Designing a nanobody against a putative Se/S carrier protein-like domain

The target was the putative Se/S carrier protein-like domain-containing protein from Bacteroidota.

Target sequence, possibly one domain of the protein: MSTYIFTFESIHHVLKAEKILLSHSISFEIIPTPQDLSTNCGMVIRFSEVDTGQIKKILKEAGLNFEVFKRQQ

Starting nanobody, numbered sequentially rather than by an antibody scheme: QVQLVESGGGVVQAGGSLRLSCAASGSIFKIFAMAWYRQAPGNVRRLVAAINTNTNKPNYEDSVRGRFTISRDNAENTVSLQMNSLKPEDTAIYYCNVYTEGRVTGRYGSSWGQGTQVTVSS

Predicted structure:
Amino acid sequence: MSTYIFTFESIHHVLKAEKILLSHSISFEIIPTPQDLSTNCGMVIRFSEVDTGQIKKILKEAGLNFEVFKRQQ
Amino acid sequence: QVQLVESGGGVVQAGGSLRLSCAASGSIFKIFAMAWYRQAPGNVRRLVAAINTNTNKPNYEDSVRGRFTISRDNAENTVSLQMNSLKPEDTAIYYCNVYTEGRVTGRYGSSWGQGTQVTVSS
Repeated sequence: MSTYIFTFESIHHVLKAEKILLSHSISFEIIPTPQDLSTNCGMVIRFSEVDTGQIKKILKEAGLNFEVFKRQQ
Repeated sequence: QVQLVESGGGVVQAGGSLRLSCAASGSIFKIFAMAWYRQAPGNVRRLVAAINTNTNKPNYEDSVRGRFTISRDNAENTVSLQMNSLKPEDTAIYYCNVYTEGRVTGRYGSSWGQGTQVTVSS
């Protein structure tokens, strides 16, 4: 039911994050930035029904900066 | 369900120019991001340029900034990469990657082209 949106500084950082998530076999979606969020890059990563703690740790260890937004669905 | 066809590759001398094109077809509601990657022999595939429909700000790797230009044609579902001042180090297979939303399902996905060879001789 809960979804989480991770936003990044640029398309480059989104694509780097995608590669890292794939290497850890983590399920995700790349989607356009929702209209109620403001990003410079126009795309974000969405996760459903997950514990974001592991994801945050993995991405931080890779040197990525991000923000996390929770959605009701 | 989304098919990509790259074209425009070839052999060119250093200092020359090439224009790559990537045409997307299939059941597409919206392409929201497009990218070009390249893979030199013995190396991993690396991002070259990217652009999305929500911003007009293209993103480039430093080694190509000022020489390469990514552009898209909304009417044709086509992305292009204009490559000027080519160097031997630009030699690689170039791949198109697009991020799409499906017409019927609203599902998001991505697709890769088959690649097109660019060879820059010195």

All structures and binding outcomes here were computational predictions, and none was measured in an experiment.

Round 1. Ala33Pro + Asn52Gly gave a far poorer predicted binder than the starting design, which remained the template. The binder's Ala33, in CDR1, had rested against target Met43, while Asn52, in CDR2, had hydrogen-bonded to the backbone of target Cys41 and touched Gly42. The variant could not be placed on the target with confidence. Proline restricts the backbone and glycine removes the hydrogen-bonding side chain, so either replacement could have been responsible.

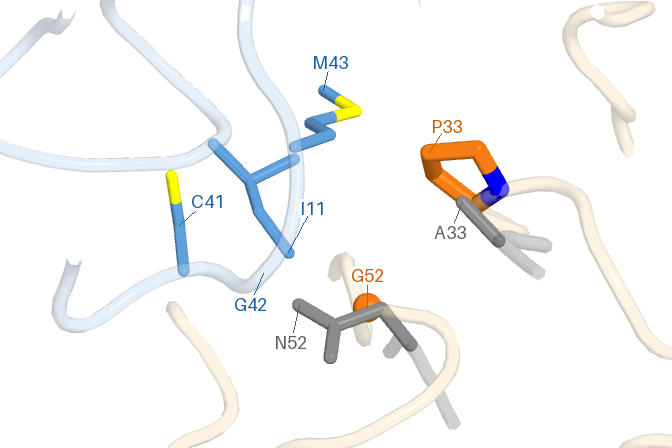
Asn52Gly + Ala33Pro, with old side chains in gray, new ones in orange, and target Ile11, Cys41, Gly42 and Met43 in blue. Dashes in these pictures mark polar contacts in a single prediction; the description keeps to bonds found in a majority of the models.

Round 2. Ala33Phe alone came out behind in the prediction and was not kept. Alanine had touched target Met43, but with phenylalanine no reliable pose emerged. The much larger ring may have been hard to accommodate among this template's other side chains.

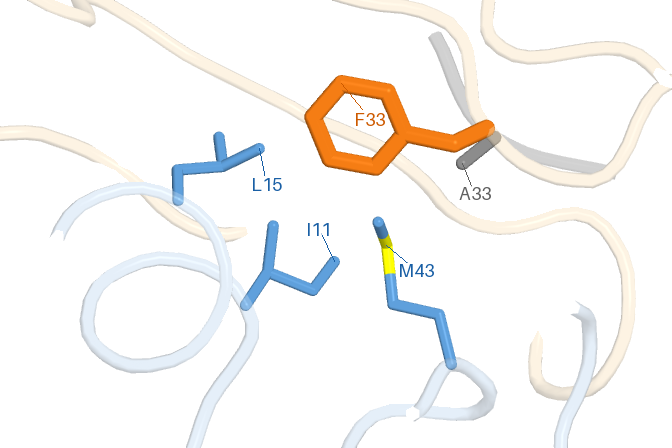
Ala33Phe laid onto the template's pose, with target Ile11, Leu15 and Met43.

Round 3. Phe32Leu + Tyr108Phe was predicted to weaken binding greatly. The binder's Phe32, in CDR1, had covered a hydrophobic patch formed by target Ile30, Ile31, Pro32 and Met43, and Tyr108, in CDR3, had shared Ile31 and Pro32. The variant's placement was uncertain. Leucine may have covered the patch less well than a flat ring, although the lost tyrosine hydroxyl could also have mattered.

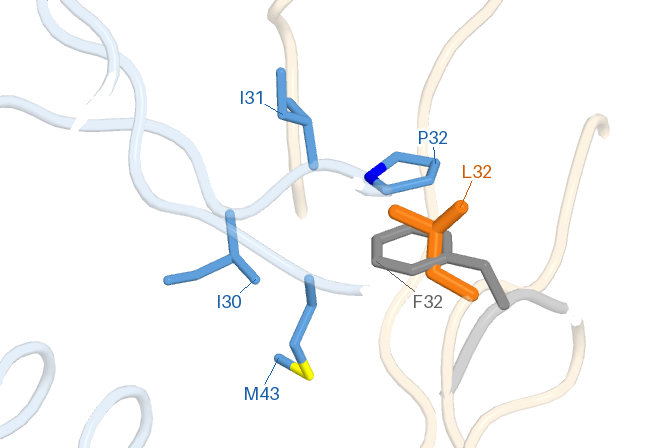
Phe32Leu laid onto the template's pose, with target Ile30, Ile31, Pro32 and Met43.

Round 4. Tyr99His, in CDR3, left predicted binding about the same, and the template stood. Tyrosine had hydrogen-bonded to target Glu18 and lain against Leu15, Glu18 and Ile30. Histidine kept the hydrogen bond and the Ile30 contact, while binder Asn52 gained packing against target Cys41. A smaller polar ring thus seemed an adequate partner for the glutamate.

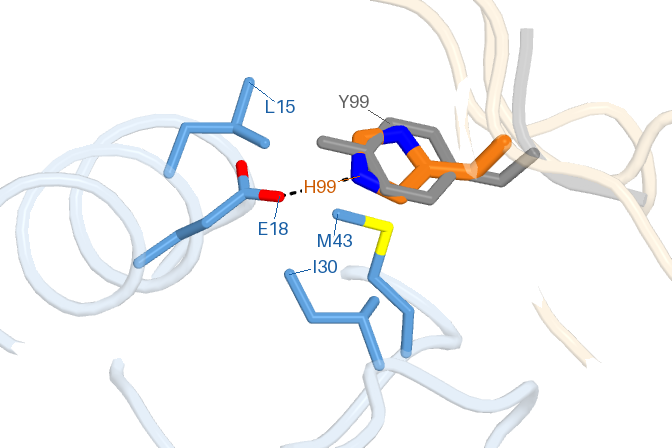
Tyr99His with target Leu15, Glu18, Ile30 and Met43.

Round 5. Asn52Val + Tyr108His came out ahead in the prediction and became the template. Valine gave up the hydrogen bond to target Cys41 and settled against Ile11, Gly42 and Met43, a largely nonpolar surface suited to its branched side chain. His108 held no steady contact where tyrosine had met target Ile31 and Pro32. Elsewhere in CDR3, Val104 reached target Glu29, and Thr105 met target Phe28 through packing and a hydrogen bond between backbones. The gain could have come from the valine, the new CDR3 contacts or both.

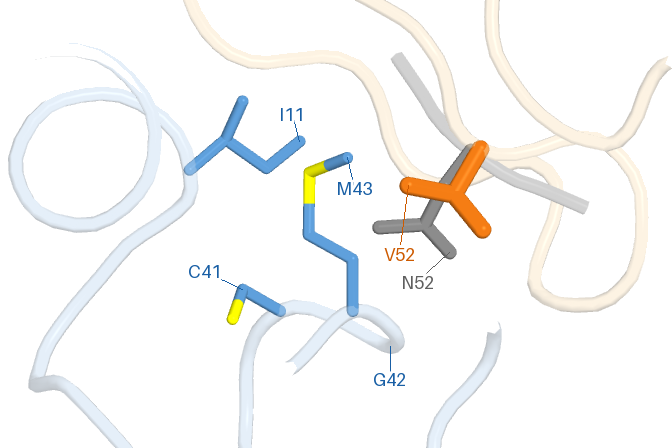
Asn52Val with target Ile11, Cys41, Gly42 and Met43.

Round 6. Phe32Tyr + Arg107Asn fell far behind the new template in the prediction. Binder Phe32 had still occupied the hydrophobic patch, whereas Arg107, in CDR3, had only grazed target Ser27. No dependable pose was found. The ring's more extensive contacts made its added hydroxyl a plausible cause, but this round did not separate the replacements.

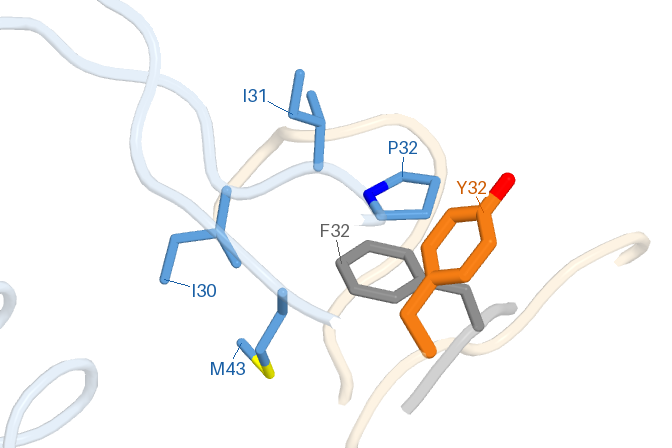
Phe32Tyr with target Ile30, Ile31, Pro32 and Met43.

Round 7. With Phe32Met + Thr105Asn, the nanobody was a much poorer predicted binder. The pair altered both the ring on the hydrophobic patch and the residue whose backbone bonded to target Phe28, and the complex could no longer be modelled confidently. Methionine is nonpolar but flexible, so it may have been a poor substitute for a rigid ring, though its separate effect was unknown.

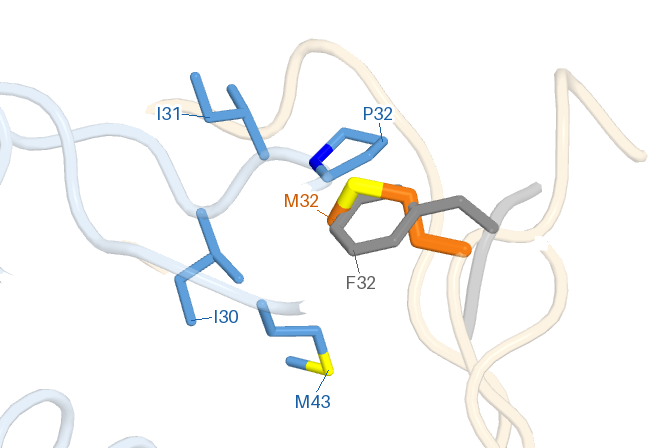
Phe32Met with target Ile30, Ile31, Pro32 and Met43.

Round 8. Ala33Phe + Tyr99Lys was predicted to strengthen binding, and both replacements entered the template. Ala33 had by now only brushed target Met43, whereas Phe33 lay against both Met43 and Leu15. Lys99 lost tyrosine's contact with target Leu15, kept Ile30 and formed a salt bridge with Glu18. Binder Asn54 also gained a hydrogen bond to the backbone of target Gly42. Since Ala33Phe had done badly in round 2, its value probably depended on its neighbours. The slimmer lysine may have freed room beside Leu15, or the round 5 replacements may have changed the fit.

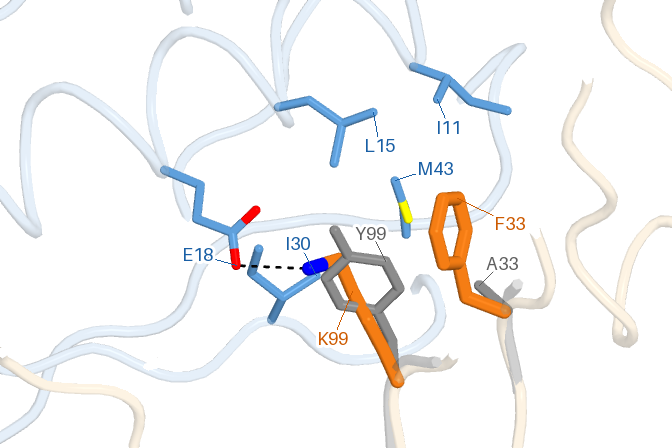
Tyr99Lys + Ala33Phe with target Ile11, Leu15, Glu18, Ile30 and Met43.

Round 9. Arg103Ile + Thr105Ser, both in CDR3, came out level in the prediction and was not adopted. Isoleucine, like arginine, only skimmed target Glu29. Thr105 had retained just a faint contact with target Phe28, and serine made no steady one. Binder Phe33 gained a contact with target Ile11, without evident benefit. Both replaced residues appeared peripheral in this template.

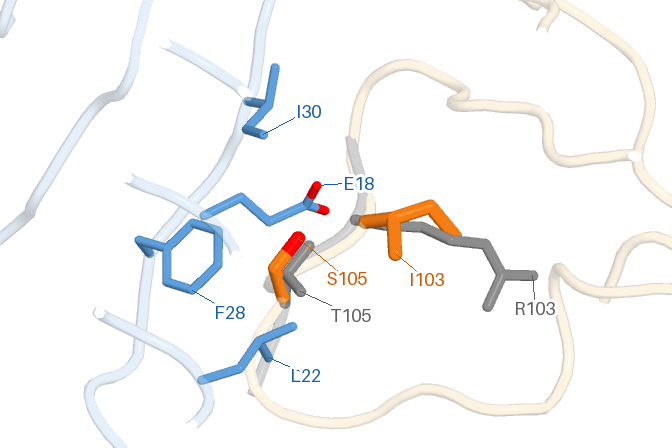
Thr105Ser + Arg103Ile with target Glu18, Leu22, Phe28 and Ile30.

Round 10. Thr105Ser alone made no real difference to predicted binding, so threonine stayed. The faint contact with target Phe28 disappeared again, suggesting that neither it nor threonine's methyl group contributed much.

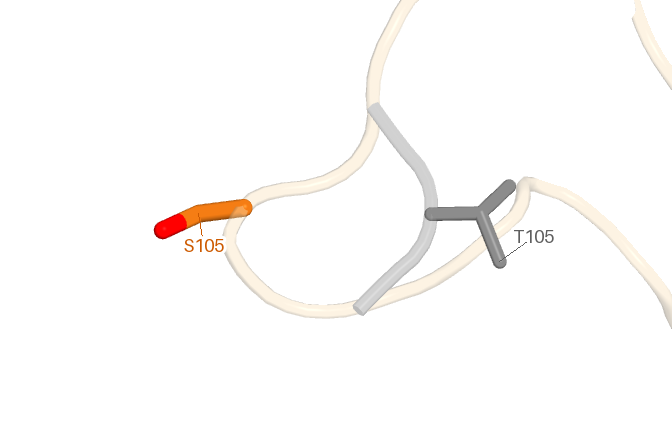
Thr105Ser, with the old binder laid onto the new pose and no target residue close enough to draw.

Round 11. Phe32Glu was predicted to weaken binding severely. The ring's contacts with target Ile30, Ile31, Pro32 and Met43 gave way to a complex with no trustworthy pose. Here a single replacement tied the loss to binder position 32. A carboxylate is costly to remove from water, and this nonpolar patch presumably offered nothing in return.

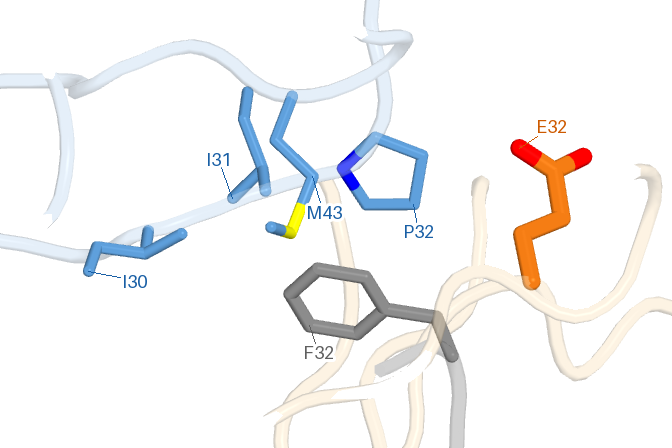
Phe32Glu with target Ile30, Ile31, Pro32 and Met43.

Round 12. Ser110Val, in CDR3, produced a comparable predicted binder and was not carried forward. Serine had grazed target Glu18, and valine grazed both Glu18 and Leu22, while binder Phe33 picked up target Ile11. The added nonpolar surface probably lay too far out to be usefully buried.

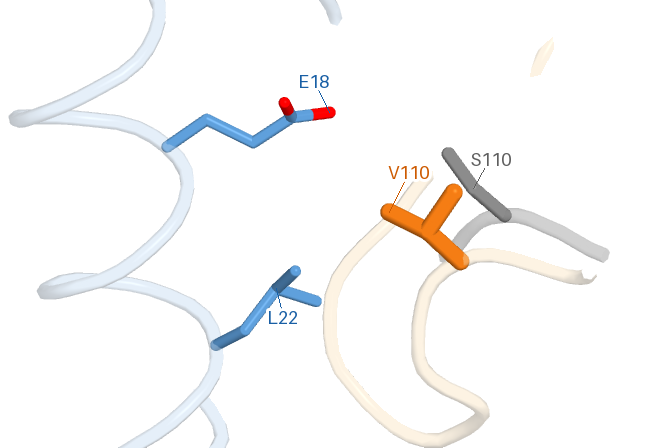
Ser110Val with target Glu18 and Leu22.

Round 13. Val52Tyr + Lys99Arg came out far behind in the prediction. Val52 had fitted against target Ile11 and Gly42, and Lys99 had paired with target Glu18 while touching Ile30. The variant had no convincing placement. Because arginine preserves the positive charge, crowding by the bulky tyrosine was a reasonable guess, but arginine's broader tip might also have fitted badly.

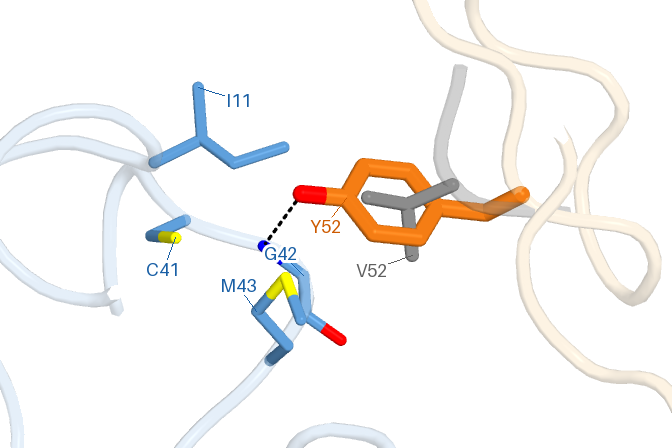
Val52Tyr with target Ile11, Cys41, Gly42 and Met43.

Round 14. Asn54Gln, in CDR2, left predicted binding essentially unchanged, and the template was retained. The longer amide exchanged a hydrogen bond to the backbone of target Gly42 for one to the backbone of target Thr33, and it rested against both residues. Binder Thr55 also met target Cys41. One set of loop contacts apparently served as well as the other.

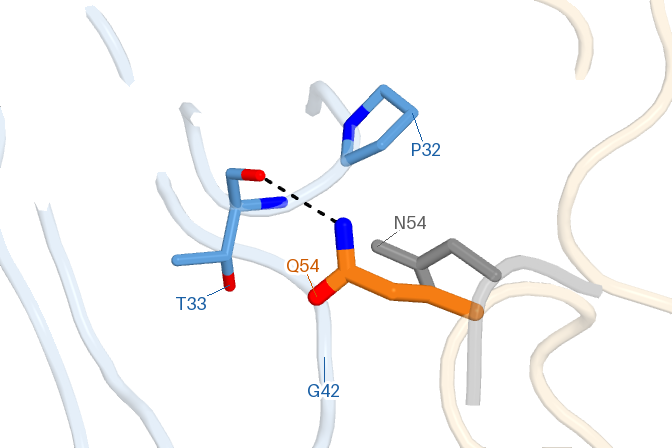
Asn54Gln with target Pro32, Thr33 and Gly42.

Round 15. Gly102Asn, in CDR3, yielded a better predicted binder, which became the template. Glycine had lightly touched target Glu29, and asparagine made no steady contact, so the residue's own contacts did not explain the gain. Elsewhere, binder His108 gained a backbone hydrogen bond to target Glu29 and packing against Ile31. Binder Phe33 reached target Ile11, while binder Glu101 lost its contact with target Pro32. Replacing a flexible glycine may have favored a loop shape that positioned His108 better.

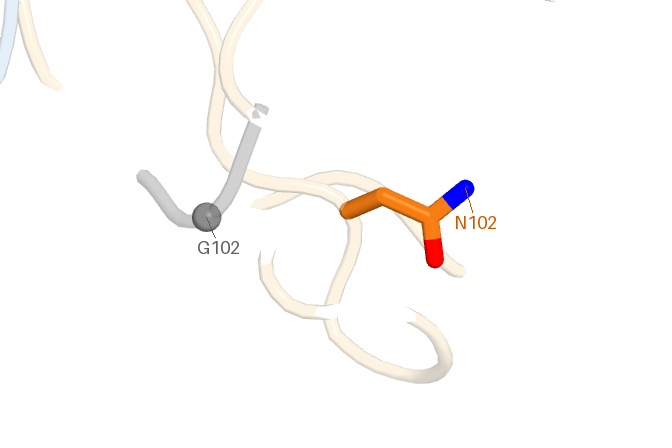
Gly102Asn, with the old binder laid onto the new pose and no target residue near enough to draw.

Round 16. Asn54Ala finished about even with the template in the prediction and was not kept. Alanine lost the hydrogen bond to the backbone of target Gly42 and made no lasting contact in its place. Together with round 14, this suggested that the bond was dispensable, perhaps because water could satisfy the same groups.

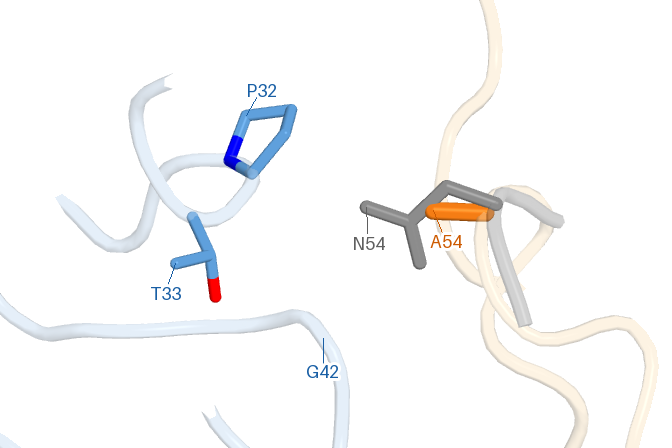
Asn54Ala with target Pro32, Thr33 and Gly42.

Round 17. Phe32Tyr, now on its own, gave a poorer predicted binder. Tyrosine kept the contacts with target Ile30, Ile31, Pro32 and Met43 and even added a hydrogen bond to the Ile30 backbone. That bond may not have repaid the cost of burying the hydroxyl or shifting the ring to accommodate it.

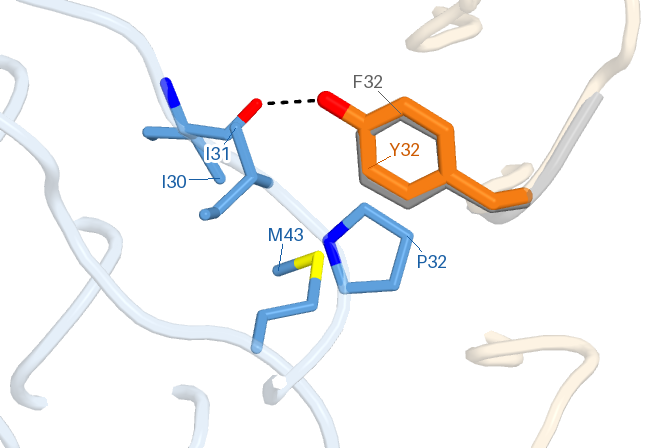
Phe32Tyr with target Ile30, Ile31, Pro32 and Met43.

Round 18. Phe32Ile + Thr55Pro was predicted to weaken binding sharply. Of the target patch that phenylalanine had covered, isoleucine reached only Pro32. In CDR2, proline lost threonine's light contacts with target Asn40, Cys41 and Gly42, and binder Asn54 lost its hydrogen bond to Gly42. That bond had seemed dispensable in round 16, so the uncovered patch or a distorted CDR2 was the likelier cause.

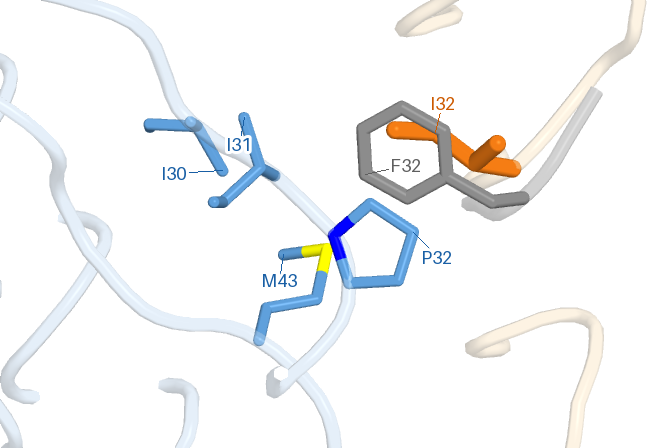
Phe32Ile with target Ile30, Ile31, Pro32 and Met43.

The best design overall was the template from round 15, carrying Ala33Phe + Asn52Val + Tyr99Lys + Gly102Asn + Tyr108His. It was a far better predicted binder than the starting nanobody, and its interface was modelled with confidence.

Final sequence: QVQLVESGGGVVQAGGSLRLSCAASGSIFKIFFMAWYRQAPGNVRRLVAAIVTNTNKPNYEDSVRGRFTISRDNAENTVSLQMNSLKPEDTAIYYCNVKTENRVTGRHGSSWGQGTQVTVSS

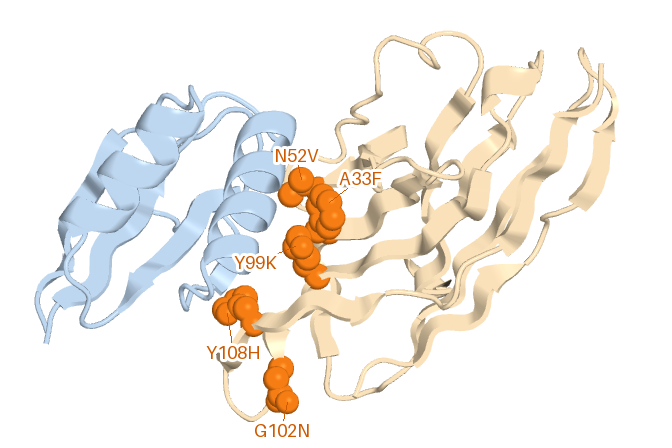
The whole final complex, with the target in pale blue, the binder in pale orange and the side chains that differ from the start as orange spheres.

Against this target, the predictions most consistently favored phenylalanine at binder position 32, spread over target Ile30, Ile31, Pro32 and Met43. The preferred design extended this nonpolar core with Phe33 on target Ile11, Leu15 and Met43, and with a compact Val52 on target Ile11, Gly42 and Met43. Binder Leu47 and Asn59 added contacts with target Leu15 and Ile11, respectively. Position 99 suited a side chain able to bond with target Glu18, with lysine doing best when paired with Phe33. Because the gains involving positions 33, 52, 99 and 108 came in pairs, they supported those combinations rather than any one residue. In CDR3, the predictions also favored asparagine over glycine at 102, possibly for helping His108 reach target Glu29 and Ile31.

The replacements tried at binder positions 54, 103 and 110, and serine at 105, offered no predicted advantage. The clearest thing to avoid was replacing Phe32, even with tyrosine. Proline at 33 or 55, glycine or tyrosine at 52, and arginine at 99 were also suspect, although each was seen only within a losing pair. Overall, the predictions favored closely fitted nonpolar side chains around target Met43 and a partner for Glu18 over extra bulk or hydrogen bonds added without regard to their surroundings.